The target is cytochrome c6, a small electron carrier in photosynthesis. The site combines helical residues with neighboring loops, and the binder is a 113-residue nanobody.

Target sequence: MRSILIFCSLLVTLLFTNPTENTFAGDLTAGEQIFNANCSACHAGGNNAIMPEKTLKKDILSDNNMNNITAITNQVKNGKNAMPAFGGRLADEDIENVATYVLDQSEKGWE

Starting nanobody: DVQLVESGGGLVQPGGSLRLSCAASESIFGIKLMAWYRQGPGEQRELVAVIFSNGLTGYADSVKGRFTISRDNAKNMVYLLMSNLRPEDTAVYYCNRKAKGPWGQGTQVTVSS

Predicted starting complex, target first:
């Protein structure tokens, strides 16, 4: 009986120490890797090497109604103007991860 | 410093075709992207097409389906094959690795209406 109470106390302690935010760290890490491999040739630091006014900075995303995951995901998947379409080259999950990374970085100022 | 020289422009009828060439002074093998831009009379320079070292391409909506960008790493060449040309395609065409200079002399394309 005392050993069961000690194990239950340890289990409750472990449950309280599990951070609720670990899933976001995994998605952002995957998103960064995808960004560096596929996007940084043009978008390093949230810039745009080929169309300098079309940046991934917070104010530019907001002005273009691109400050949300759905809009970013759609553009990465389908392309736009000279930006290539990544649908069929990246899985839908990878596209969502990179979109999450882009939005997160835009809020942080591309630190 | 990589020098880029554009050539292959000329006078062409609407509906015609032209192939522009961009000769690099050094190997382009490690260059991650190359692009074509154009500038019409009194207009700002605009992006036309981009090609990445992995073979991905992108096109301005105004030329999509009519223009094809390609690269030949062995010859240090980037090409723009232009088909079904229209009067609004009249411009000086430039190749570059980015939207910021330096720019070459470009090659004039004139599509007579």

Numbering runs sequentially along each chain, with no antibody scheme. The target's helices contribute A37, N38, A41 and C42, while its loops supply A49 to P52, N81, A82, P84 to F86, and R89. Nothing here is measured in a lab: every structure and ranking is a computer prediction.

## Mutant 1

Problem: The starting nanobody is the current lead. Its L33, in CDR1, rests on target A41 and I50. In CDR2, L56 lies against target P84, F86 and R89, and Y59 shares a backbone hydrogen bond with target A82. What follows from L to M at position 33, L to K at 56 and Y to D at 59?

Solution: The mutant ranks far worse and cannot be placed reliably on the target. Lysine may be unwelcome beside the positive target R89, but no mutation is tested alone.

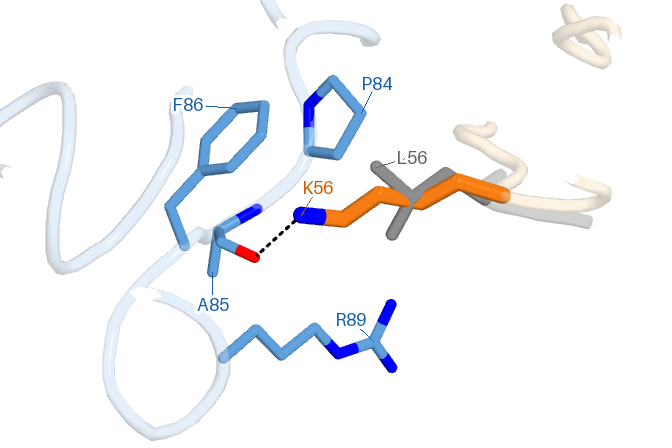
L to K at position 56 near target P84, F86 and R89, with the old side chain gray, the new one orange and target residues blue. Dashes in these pictures mark polar contacts in a single prediction; some don't hold up in repeat predictions, and the text doesn't count them.

## Mutant 2

Problem: Can the same leucine contacts be served by L to F at position 33 and L to M at 56?

Solution: This pair ranks worse, again with an uncertain binding mode. Both replacements are hydrophobic, so shape may matter at one or both positions.

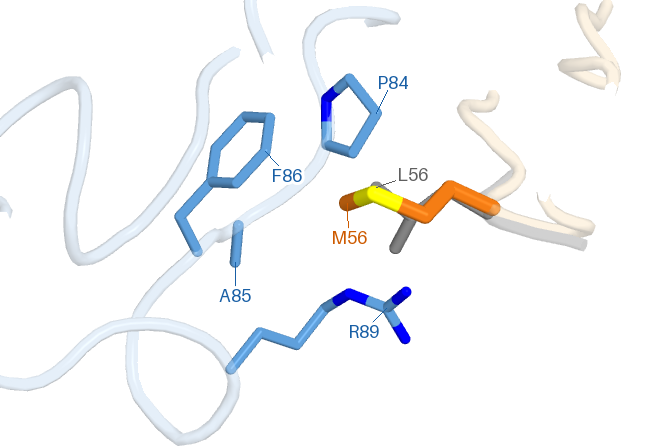
L to M at position 56 near target P84, F86 and R89.

## Mutant 3

Problem: L33 still touches target A41 and I50, and Y59 bonds to target A82. What about L to V at position 33 with Y to S at 59?

Solution: The ranking hardly moves, so the lead stays. V33 settles against target C42, and binder F52 leaves target A41. S59 keeps the backbone bond, which needs no aromatic ring.

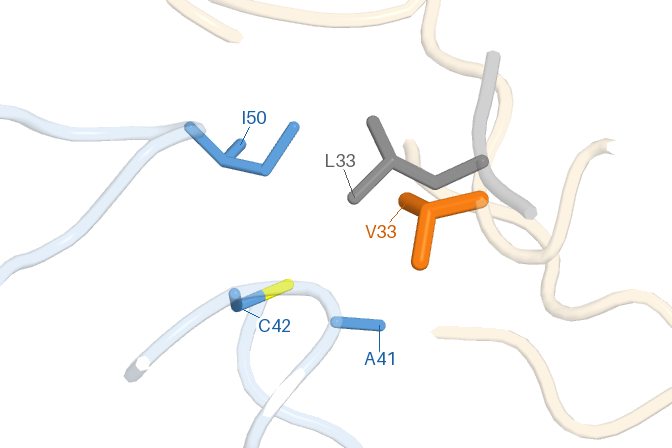
L to V at position 33 near target A41, C42 and I50.

## Mutant 4

Problem: In CDR2, N54 only grazes target R89, and T57 grazes target P84. What do N to F at position 54 and T to Y at 57 do?

Solution: The mutant ranks better, and both mutations enter the lead. F54 lies against target F86 and R89, and its backbone hydrogen-bonds to that arginine. Y57 remains peripheral, while binder K64 now nestles against target N81. Aromatic rings suit both phenylalanine and arginine neighbors, making F54 the likelier, though unproven, contributor.

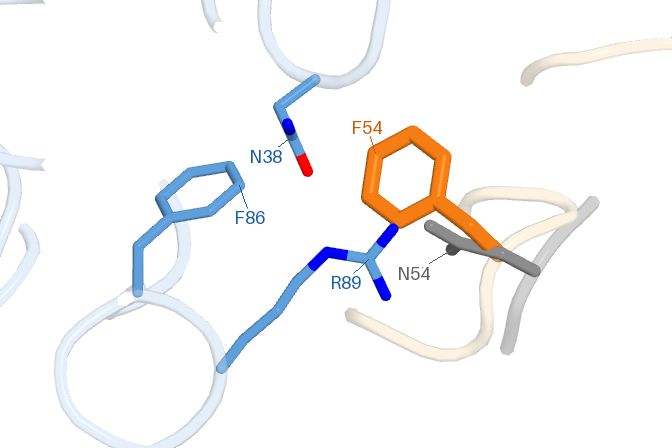
N to F at position 54 near target N38, F86 and R89.

## Mutant 5

Problem: L56 covers target P84, F86 and R89. In CDR3, A99 touches target I50 and P52 and bonds backbone to backbone with target A49. How does L to M at position 56 fare with A to G at 99?

Solution: It ranks far worse, and no dependable complex emerges. Glycine removes a methyl group and may loosen the loop, but M56 could equally be responsible.

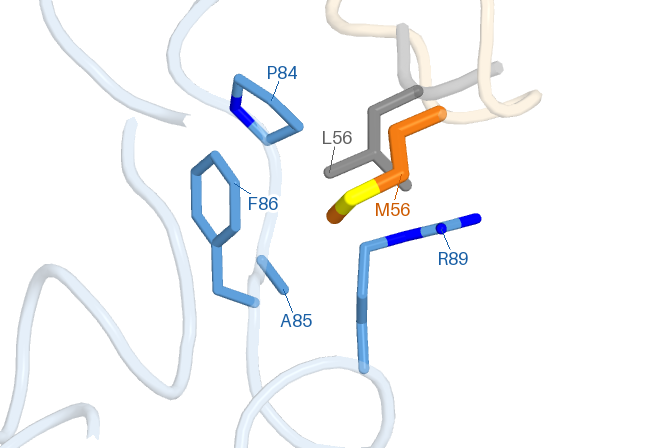
L to M at position 56 beside target P84, A85, F86 and R89.

## Mutant 6

Problem: F52, in CDR2, spans target A41 and P84. What happens with F to M at position 52?

Solution: This single mutation ranks better and joins the lead. M52 keeps only target P84, and binder K98 gains target A49. Several contacts disappear, including L33's with target A41 and F54's hydrogen bond. A flexible chain may fit more easily than a ring, though the contacts do not explain the gain.

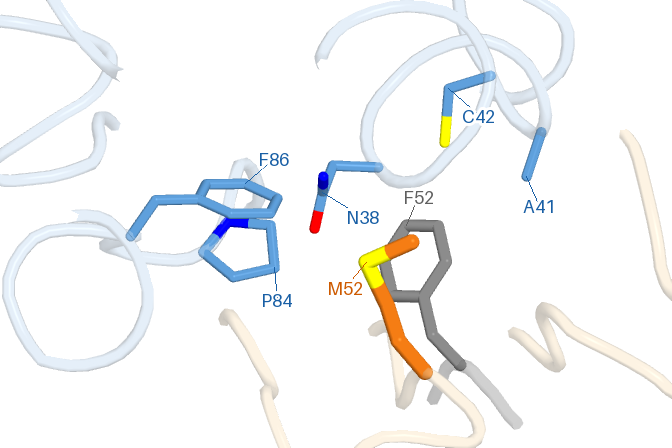
F to M at position 52 near target N38, A41, P84 and F86.

## Mutant 7

Problem: G58, in CDR2, sits lightly by target N81, A82 and P84. What comes of G to R at position 58?

Solution: The result ranks far worse. R58 runs along target G79 to P84 and hydrogen-bonds to the backbone of target N78, N81 and M83. However, binder Y59 and D61 lose their backbone bonds, and V50 leaves target I50. The bulky arginine probably displaces a close fit that glycine permits.

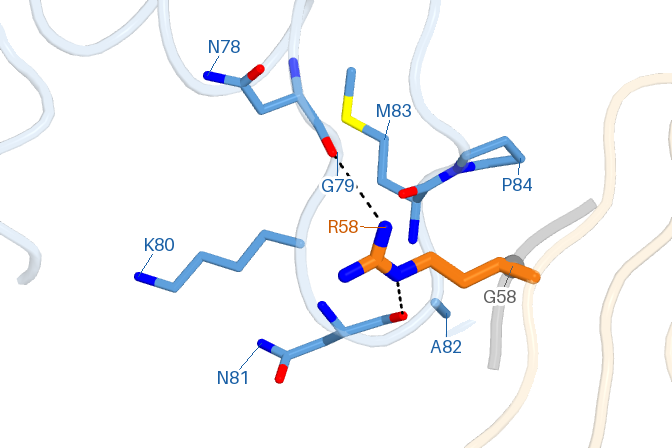
G to R at position 58 along target N78 to P84.

## Mutant 8

Problem: F54 now touches target N38, F86 and R89, while Y59 bonds to target A82. How do F to M at position 54 and Y to T at 59 compare?

Solution: They rank about level with the lead, which is kept. Both new residues merely brush the target. Binder K64 gains a hydrogen bond to the backbone of target N81, perhaps offsetting the losses.

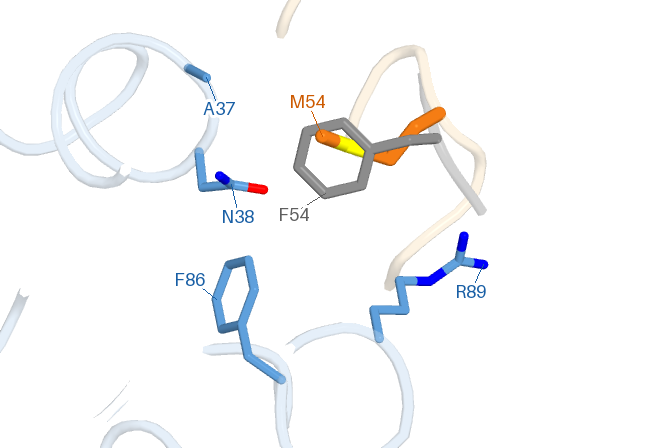
F to M at position 54 near target N38, F86 and R89.

## Mutant 9

Problem: Y59 bonds to target A82, K98 in CDR3 leans on target A49, and A99 meets target A49, I50 and P52. What about Y to D at position 59, K to N at 98 and A to I at 99?

Solution: The ranking is essentially unchanged, and none is adopted. D59 loses its bond as binder K64 gains one to target N81. N98 still touches target A49, and I99 keeps its backbone bond and target P52, though not I50. Binder M52 leaves target P84. The preserved CDR3 backbone pairing may explain the tolerance.

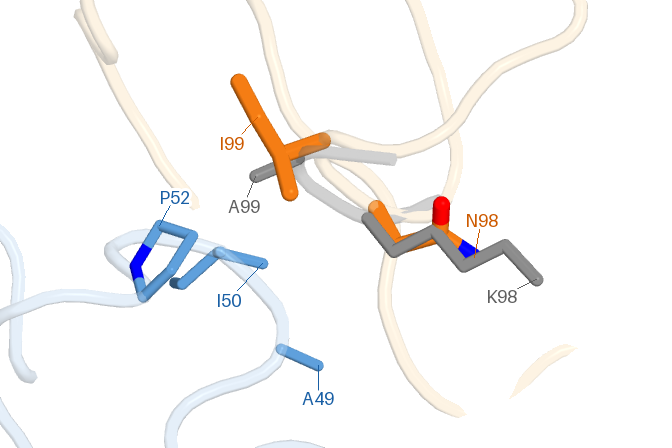
A to I at position 99 and K to N at 98 near target A49, I50 and P52.

## Mutant 10

Problem: With Y59 again at target A82 and K98 at target A49, what do Y to W at position 59 and K to A at 98 bring?

Solution: The pair ranks worse. W59 loses the backbone bond, and A98 scarcely reaches target A49. Unlike in mutants 8 and 9, binder K64 gains no bond, which may leave the losses uncompensated.

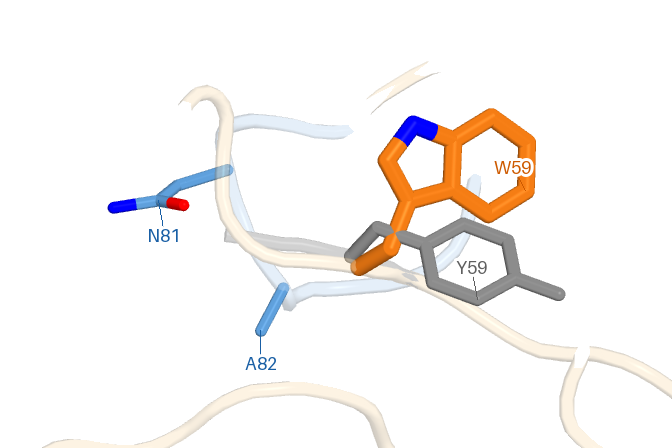
Y to W at position 59 near target N81 and A82.

## Mutant 11

Problem: F54 lies among target N38, F86 and R89. What does the added hydroxyl of F to Y at position 54 do?

Solution: Tyrosine ranks worse. It hydrogen-bonds to the backbone of target N38 and still touches N38 and R89, but leaves F86. The polar bond apparently does not repay the altered ring placement.

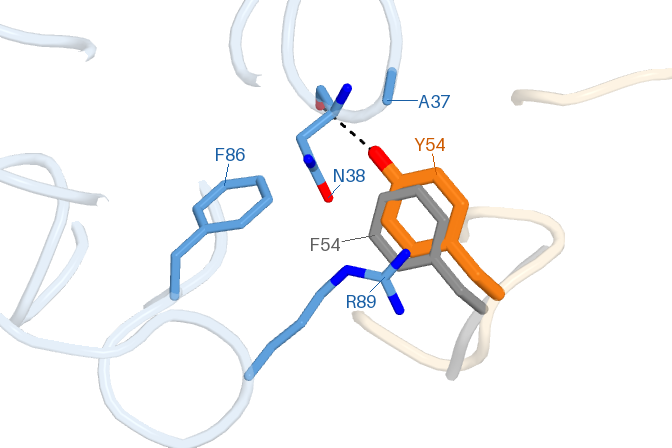
F to Y at position 54 near target N38, F86 and R89.

## Mutant 12

Problem: Binder V50, in CDR2, sits against target I50. What is the effect of V to R at position 50?

Solution: Arginine ranks far worse, leaving the binder's placement unresolved. A long, charged side chain probably cannot fit this hydrophobic contact.

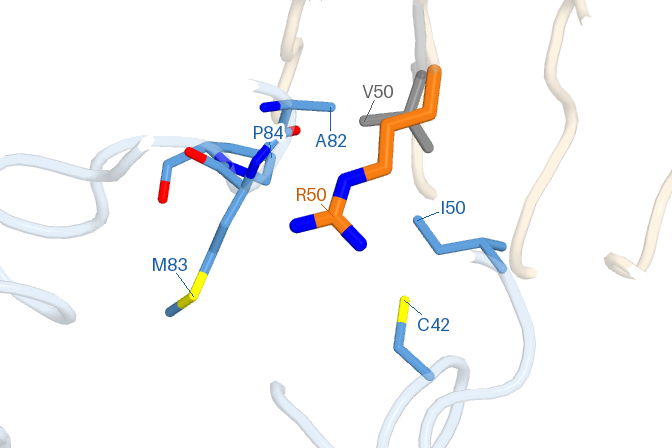
V to R at position 50, overlaid on the lead's pose, near target C42, I50, A82 and P84.

## Mutant 13

Problem: F54 touches target N38, F86 and R89, and K98 touches target A49. How does F to Y at position 54 behave alongside K to W at 98?

Solution: Together they rank far worse. Y54 repeats its contacts from mutant 11, W98 rests on target A49, and binder M52 leaves target P84. Since tyrosine alone costs less, tryptophan seems to add a penalty, possibly through its bulk.

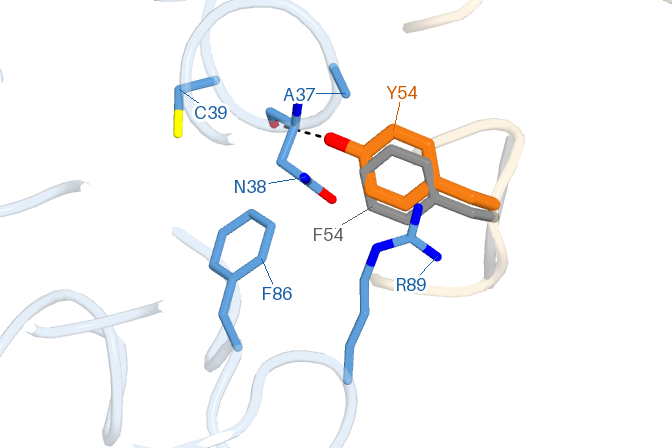
F to Y at position 54 beside target N38, C39, F86 and R89.

## Mutant 14

Problem: F54's neighbors are target N38, F86 and the positive R89. What about F to D at position 54?

Solution: Aspartate ranks worse, despite a salt bridge and a backbone hydrogen bond to target R89. It gives up target N38 and F86, while binder M52 and D61 lose packing. Charge pairing is probably a poor substitute for nonpolar coverage here.

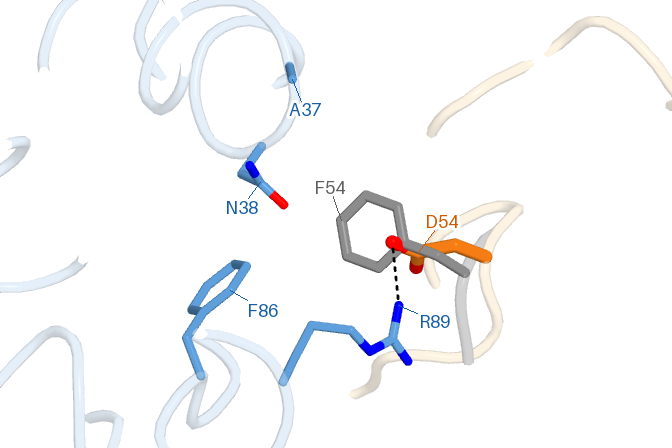
F to D at position 54 near target N38, F86 and R89.

## Mutant 15

Problem: L33 now touches target C42 and I50, and F54 covers target N38, F86 and R89. What results from L to D at position 33 and F to L at 54?

Solution: The mutant ranks far worse, with no trustworthy arrangement on the target. Burying aspartate against nonpolar residues is a plausible cause, although L54 may contribute.

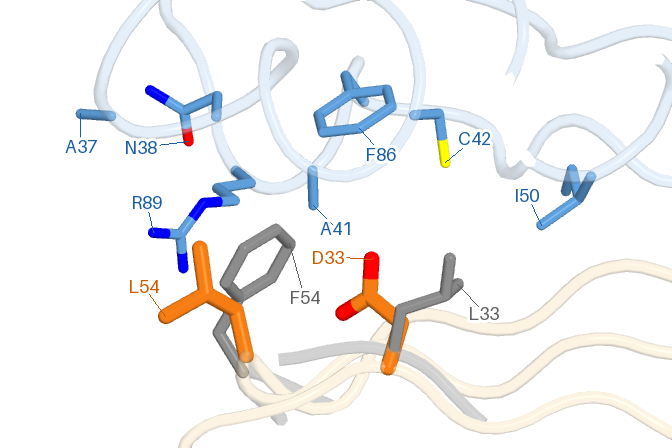
L to D at position 33 and F to L at 54, overlaid on the lead's pose, near target C42, I50, F86 and R89.

## Mutant 16

Problem: L33 touches target C42 and I50, Y57 skims target P84, and Y59 bonds to target A82. What happens with L to V at position 33, Y to T at 57 and Y to S at 59?

Solution: The combination ranks better and becomes the lead. V33 keeps target C42, while T57 and S59 make only glancing contact. Binder K64 bonds to the backbone of target N81, and M52 leaves target P84. V33 and S59 made no difference in mutant 3, so the gain may depend on the intervening mutations or on restoring T57.

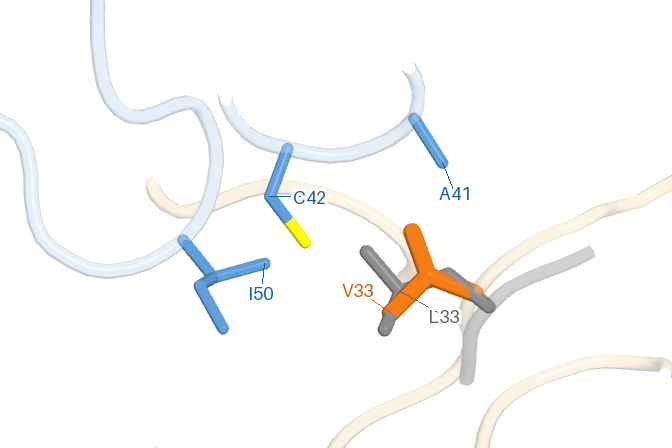
L to V at position 33 beside target A41, C42 and I50.

## What the target wants

Mutant 16 is the best design overall. It carries V33, M52, F54 and S59, ranks far better than the start, and has a confidently predicted interface.

Final nanobody: DVQLVESGGGLVQPGGSLRLSCAASESIFGIKVMAWYRQGPGEQRELVAVIMSFGLTGSADSVKGRFTISRDNAKNMVYLLMSNLRPEDTAVYYCNRKAKGPWGQGTQVTVSS

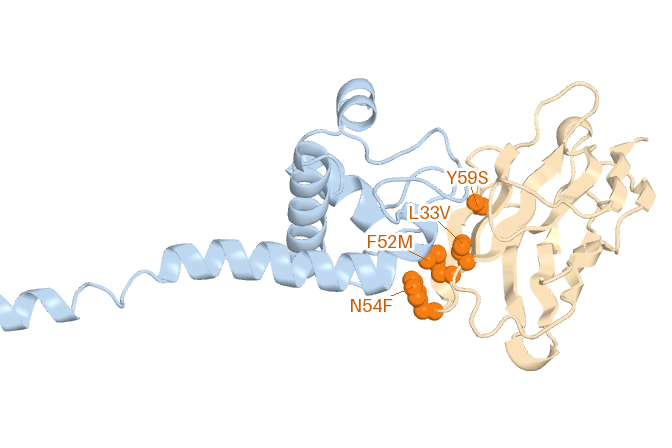
The final complex, with the target pale blue, the binder pale orange and side chains that differ from the start as orange spheres.

The predictions favor hydrophobic coverage of two patches. Around target I50, binder L47, V50 and A99 provide nonpolar packing, with V33 on nearby target C42 and K32 on target A41. On target F86 and R89, they favor phenylalanine at binder position 54 and leucine at 56, although L56 is never changed alone.

Hydrogen bonds complete the modelled interface: binder Y37 to target I50, A99 to target A49, and D61 and K64 to target N81. Flexible methionine is preferred over phenylalanine at binder position 52, and small polar residues suffice at 57 and 59.

In the binder, the predictions argue against arginine at 50 or 58, tyrosine or aspartate at 54, and probably aspartate at 33 or tryptophan at 98. They favor preserving the close fit over adding a hydrogen bond or salt bridge that disturbs it.